Target: phenylacetyl-CoA ligase from Pseudomonadota.

Target sequence: MRRMDRISGRSDDMLIIRGVNVFPSQLEEEIVKFEHLSPHYQLGVNRRGHLDSLSVKVELKESSLTLTHEQRCQVCHQLRHRIKSMVGISTDVMIVNCGSIPRSEGKACRVFDLRNIVGA

Starting minibinder sequence: GFSRRERRMIEEVVAAQAVFYPGVSEDELRRVARGLLREILREAGGRMSFEDYRFLLREKLHSYAEPRQRELERLNQ

Modelled complex:
């Protein structure tokens, strides 16, 4: 029936965006390399016109709250560039203050995909 | 009014944030984003890069949308 293979972890999280396979774990691996970013993140997928887009919402570490706007903008640009280099898709990256993303204990949904909610 | 680049920025920022705040309508997000960008442009006097405007717009729209989403969730019981 429909329950086979749902235990397969990373393959169940795979996103297909503009014909490209994107694994959230690839994005997480890039995020954790940044000195100023926490591992708390959310991904958003939306359709604008006929093109899918990927958005990344990620927390600044509490210890990095003193970064200037220019420094935060540079971190945002660097992460966007890294993601583009890894998966070939330009993304919209939003850096938010510590505590802005709900603290889910388990693997709560961290991917929000609007393509499937309003007739895609 | 807004230039073509500014209108595109508003739409892109709204589309990116709508996915995270489903309780807040896209029309409300757009209306608020337009007001925020107008304020940002007035205060900066044209002295910031386009990326700086976009970064500020994202921050300010998020600061509006997150508590607004929570308020709407409470009203829906």
């Amino acid at each position: 029936m429909r329950r086979m293979d749902r235990i397969s972890g990373r393959s169940d999280d795979m996103l297909i965006i503009r014909g490209v396979n994107v694994f959230p774990s690839q994005l997480e691996e890039e995020i954790v390399k940044f000195e100023h970013l926490s591992p708390h993140y959310q991904l958003g997928v939306n359709r604008r016109g006929h093109l899918d887009s990927l958005s990344v919402k990620v927390e600044l570490k509490e210890s990095s709250l003193t970064l200037t706007h220019e420094q935060r903008c540079q971190v945002c640009h660097q992460l966007r560039h890294r993601i583009k280099s890894m998966v070939g898709i330009s993304t919209d990256v939003m850096i938010v203050n510590c505590g802005s993303i709900p603290r889910s204990e388990g693997k709560a949904c961290r991917v929000f995909d609007l393509r499937n909610i309003v007739g895609a | 009014g807004f230039s073509r680049r500014e209108r595109r920025m508003i739409e892109e920022v709204v589309a990116a944030q709508a996915v995270f705040y489903p309780g807040v309508s896209e029309d409300e997000l757009r209306r608020v984003a337009r007001g925020l960008l107008r304020e940002i442009l007035r205060e900066a006097g044209g002295r910031m890069s386009f990326e700086d405007y976009r970064f500020l717009l994202r921050e300010k729209l998020h600061s509006y949308a997150e508590p607004r989403q929570r308020e709407l969730e409470r009203l829906n019981q």

All structures and effects on binding described here are computed predictions, not measurements.

## Mutant 1

In the binder, Q17→Y + R54→L + R58→K + H62→N is predicted to weaken binding. In the parent, here the starting design, Q17, R58 and H62 all rest against target M94, and R58 forms a salt bridge with target D92. The mutant cannot be placed reliably, so no single replacement can be blamed.

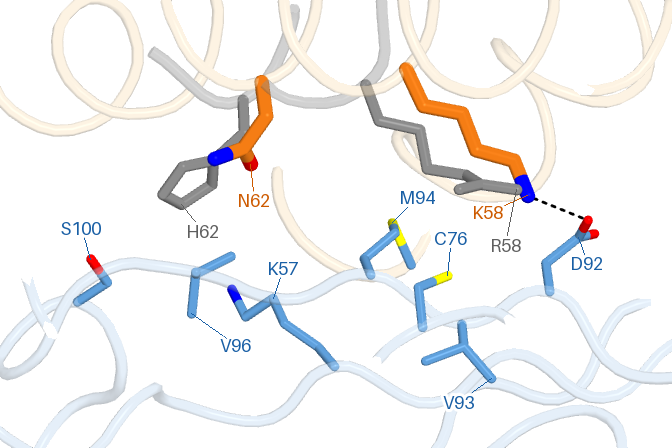
Binder R58→K and H62→N near target D92, M94 and V96, with old side chains gray, new ones orange and target residues blue. Only one of the repeated predictions is pictured each time, with dashes for its possible hydrogen bonds; the text counts only contacts that most of the models share.

## Mutant 2

L56→M + R58→K + E59→D + E66→F leaves predicted affinity about level, and the parent stays. Binder K58 keeps the salt bridge to target D92 and hydrogen-bonds to the backbone of target V93, while binder F66 meets target S100. Losses may offset this: binder M56 leaves target H69, and the shorter D59 no longer pairs with target R72.

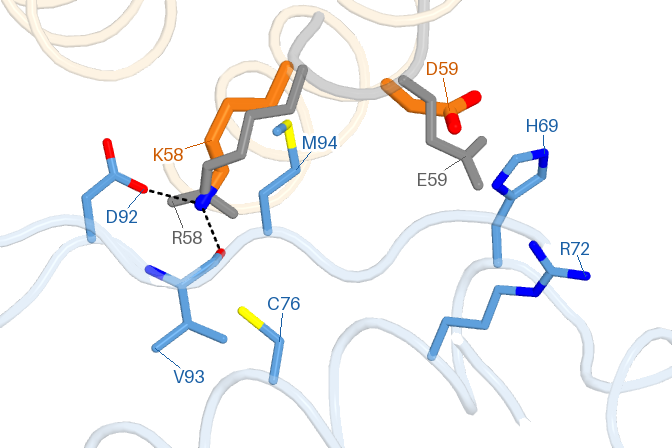
Binder R58→K and E59→D beside target H69, R72, D92 and V93.

## Mutant 3

E12→D + F55→Q + L56→F + E66→L is a poorer predicted binder. Binder F55 lies across target H69, R72 and C73, whereas glutamine misses R72. Elsewhere, binder F20 loses target M94. Giving up the ring's broad nonpolar face may be the cost, though this replacement is not isolated.

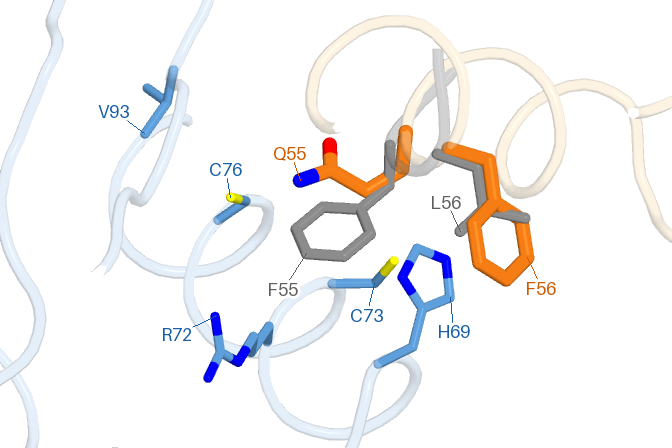
Binder F55→Q and L56→F with target H69, R72 and C73.

## Mutant 4

With F20→D + L56→N, predicted affinity falls sharply. The parent's F20 covers target strand residues Q42, L43, G44, S55, K57, M94 and F112, and its L56 touches target H69. No dependable complex emerges for the mutant. A small, charged aspartate probably cannot fill the ring's space and is costly to bury.

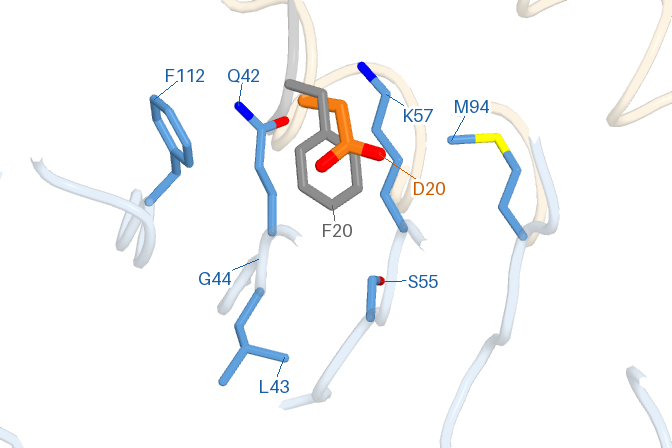
Binder F20→D, overlaid on the parent's pose, among target Q42, G44, K57 and F112.

## Mutant 5

V19→E + H62→N is predicted to weaken binding greatly, and the binder's placement becomes uncertain. In the parent, V19 fits against target G44, F112 and L114, and H62 against target M94 and V96. Putting a carboxylate into the valine's nonpolar niche is a plausible cause.

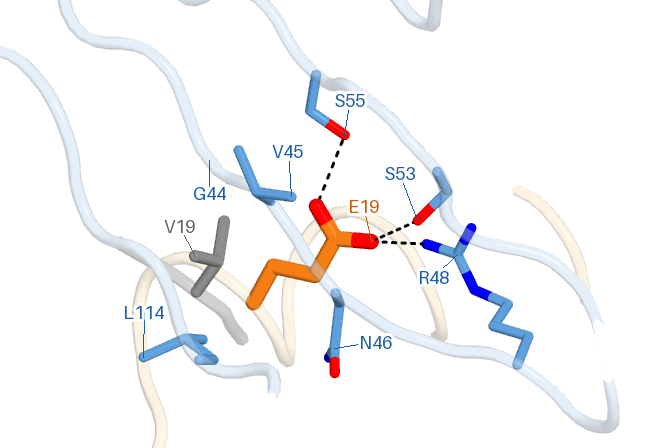
Binder V19→E near target G44, N46 and L114.

## Mutant 6

A16→S + H62→N makes little difference to predicted affinity and is not kept. Binder S16 stays against target D92 and adds a hydrogen bond to it, while binder N62 holds target M94 but loses V96. Tolerance of H62→N here points to V19→E as the main problem in mutant 5.

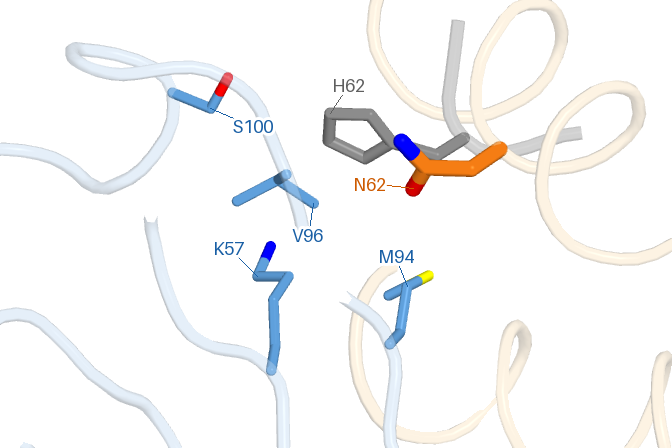
Binder H62→N beside target M94 and V96.

## Mutant 7

A15→T + A16→N + F20→Q + F55→S gives a much poorer predicted binder, with no trustworthy docking. Both binder phenylalanines become polar, probably removing packing on the target's strands and helix at once. The parent's A15 and A16 sit against target N46 and D92, where larger side chains might also crowd.

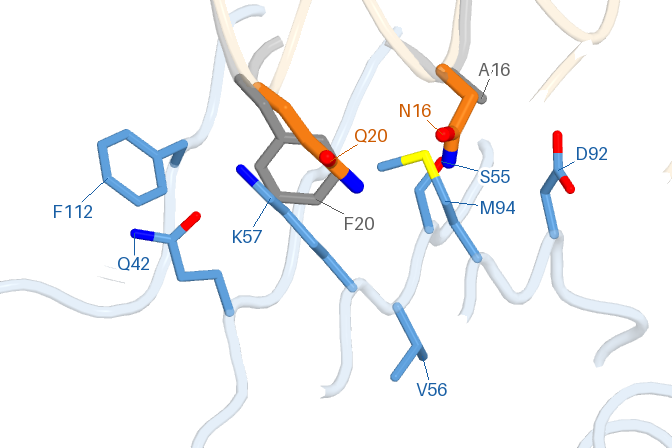
Binder F20→Q and A16→N, superimposed on the parent's pose, near target Q42, K57, D92 and M94.

## Mutant 8

Predicted affinity for V13→L + F20→Y + E51→D + F55→I falls steeply. The replacements look conservative, yet the mutant has no settled position. Tyrosine may force a hydroxyl into the snug site of binder F20, and aspartate may be too short to reproduce binder E51's salt bridge with target R80.

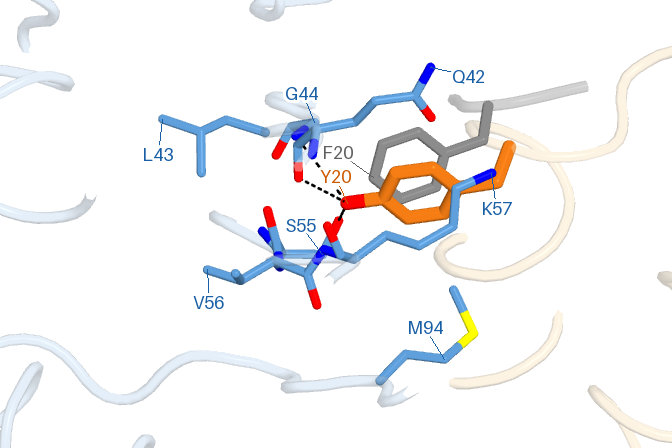
Binder F20→Y among target Q42, G44, S55 and K57.

## Mutant 9

V13→M + E66→R is predicted to weaken binding severely. The parent's V13 and E66 only graze target D92 and S100, respectively, and the mutant's geometry is unreliable, so contacts do not explain the result. Binder V13 could matter for the binder's own fold.

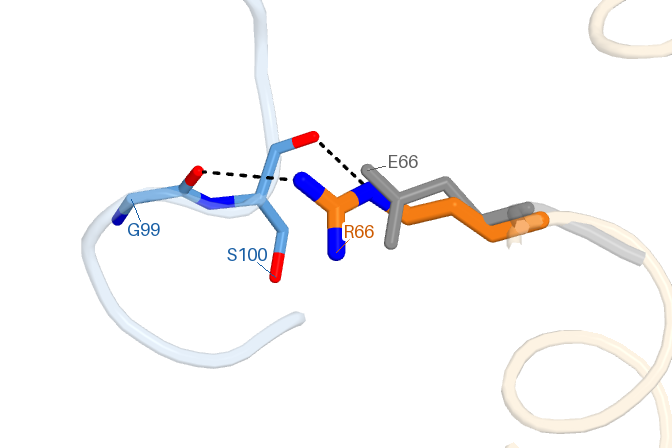
Binder E66→R near target G99 and S100.

## Mutant 10

With R58→N + H62→Y, predicted affinity rises, and this mutant becomes the parent. Binder N58 hydrogen-bonds to target D92, while binder R54 takes over the salt bridge, despite approaching the like-charged target R80. Binder Y62 rests on target V96, and binder D52 gains a hydrogen bond to target H77. The shorter asparagine may make room for R54, though the two replacements share the credit.

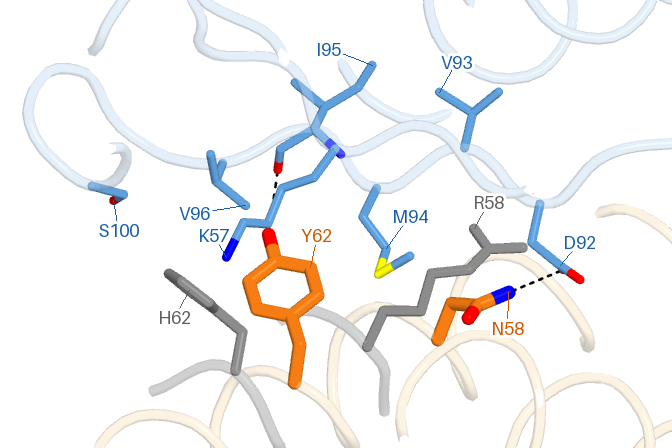
Binder R58→N and H62→Y with target D92, M94 and V96.

## Mutant 11

V13→L + F20→H + D52→L + F55→E is a far poorer predicted binder than the new parent and yields no credible complex. Leucine cannot supply binder D52's hydrogen bond to target H77. Probably more serious, binder position 20 becomes more polar, and position 55 brings a charge to the patch at target C73 and C76.

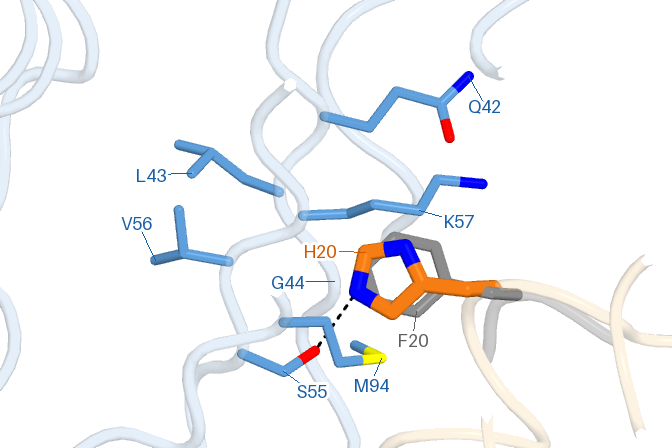
Binder F20→H among target Q42, G44, S55 and K57.

## Mutant 12

E12→I + D52→M + F55→A + N58→Q is predicted to weaken binding substantially. Binder M52 reaches target E70 and C73, but binder A55 loses target R72, and binder Q58 trades the hydrogen bond with target D92 for contact with M94. The unchanged binder A15 and V19 also lose target N46 and F112, respectively, suggesting that the binder shifts.

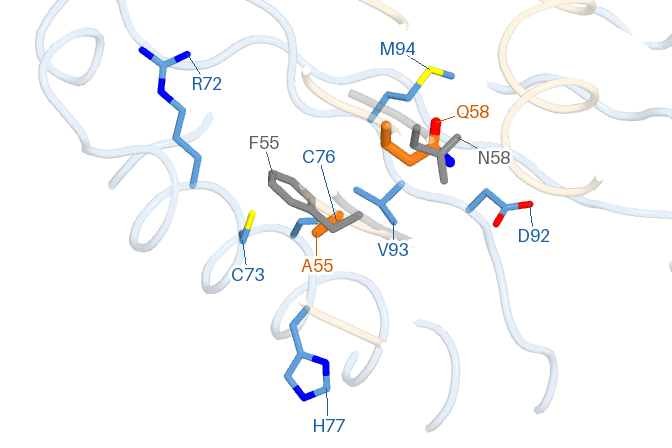
Binder F55→A and N58→Q near target R72, C73, C76, D92 and M94.

## Mutant 13

For E11→V + A16→K + F55→D + L56→T, predicted affinity falls heavily, and the binding mode is unresolved. The parent's F55 and L56 together cover target H69, R72, C73 and C76. Smaller, polar side chains probably cover this helix poorly, and lysine may be too bulky at binder position 16.

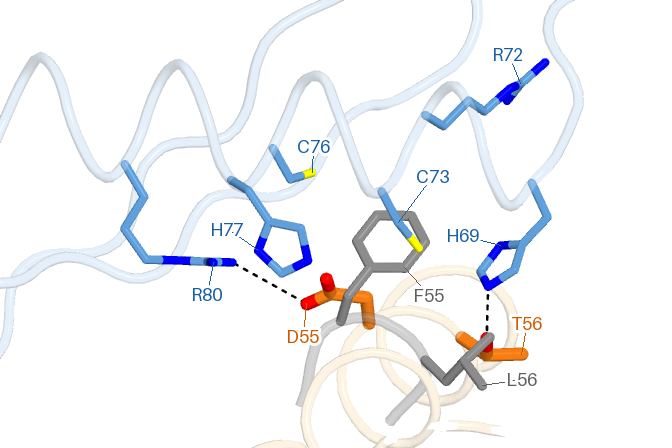
Binder F55→D and L56→T along target H69, R72, C73 and C76.

## Mutant 14

A15→G + V19→E + E51→S + F55→M is a much poorer predicted binder, lacking a clear placement. Glutamate again replaces the valine that fits against target F112 and L114. Serine also cannot form a salt bridge with target R80, and glycine may loosen the binder's first helix.

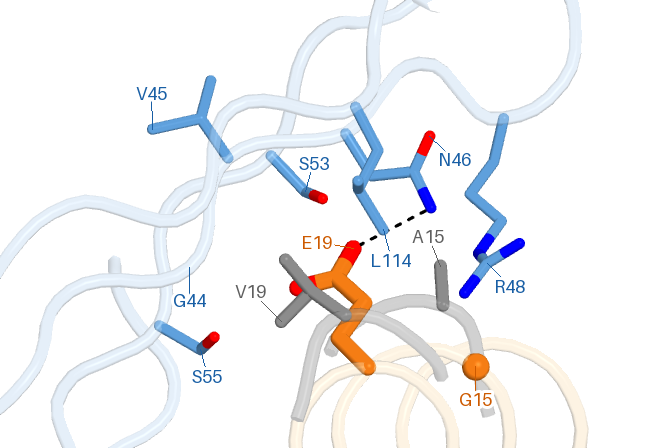
Binder V19→E and A15→G near target G44, N46, R48 and L114.

## Mutant 15

E12→I + G35→A + D52→M + E66→K is predicted to strengthen binding, and all four replacements are carried forward. Binder M52 exchanges a hydrogen bond to target H77 for packing along target H69, E70 and C73. Binder I12 settles against target D92, and binder R54 adds a hydrogen bond to the backbone of target T91.

Binder A35 has no persistent target contact and K66 only brushes target S100, so improved packing seems the likelier explanation, though alanine may stabilize its helix. E12→I and D52→M also occur in mutant 12, suggesting that F55→A, N58→Q or both drive that loss.

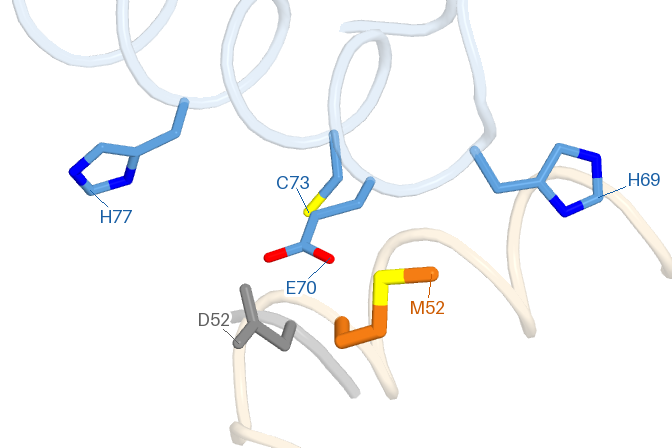
Binder D52→M beside target H69, E70, C73 and H77.

## Mutant 16

With A16→I + M52→I + R54→I + F55→H, predicted affinity falls far below the parent's. Binder I16 adds contact with target M94, but target D92 loses its interactions with binder positions 12, 54 and 58. On the target helix, binder I52 retains only C73, and binder H55 misses C76. Both patches probably suffer.

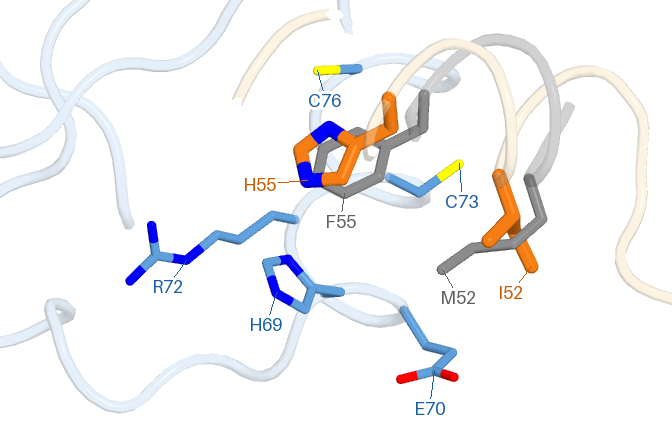
Binder F55→H and M52→I with target H69, E70, R72, C73 and C76.

## What the predictions favor

The best design is mutant 15, a far better predicted binder than the start. It carries E12→I + G35→A + D52→M + R58→N + H62→Y + E66→K.

Final sequence: GFSRRERRMIEIVVAAQAVFYPGVSEDELRRVARALLREILREAGGRMSFEMYRFLLNEKLYSYAKPRQRELERLNQ

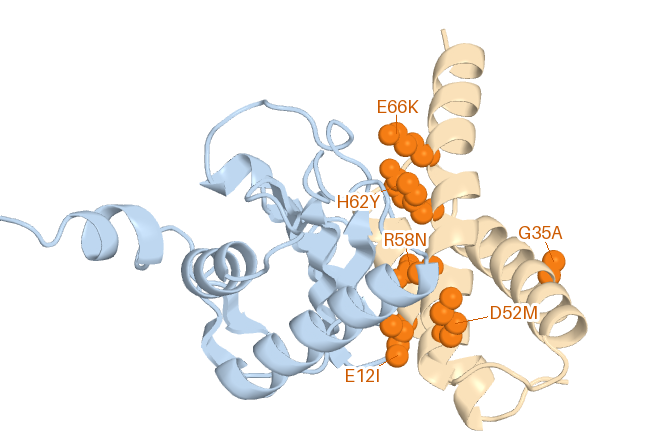
The final complex, with the target pale blue, the binder pale orange and side chains that differ from the start as orange spheres.

On the target's strands, the predictions favor nonpolar side chains from the binder's first helix: V19 against target G44, F112 and L114, and F20 over target Q42, L43, G44, S55 and K57. Small residues appear to suit binder positions 15 and 16, where the A15 backbone hydrogen-bonds to target N46. Binder Y21 hydrogen-bonds to target K57, and binder Q17 and the aromatic Y62 together cover target M94 and V96.

On the target helix, they favor broad hydrophobic coverage of H69, C73 and their neighbors by binder F55 and M52, with acidic binder E51 paired to target R80. Around target D92, the preferred arrangement is a salt bridge from binder R54, a hydrogen bond from N58 and packing from I12.

The predictions argue against putting charge at binder positions 19, 20 and 55, or stripping target D92 of its partners. Every mutant that replaces binder V13, V19, F20 or F55 is a poorer predicted binder, even when the replacement is conservative. Each of those mutants carries other replacements too, so the preference at any one position remains an inference.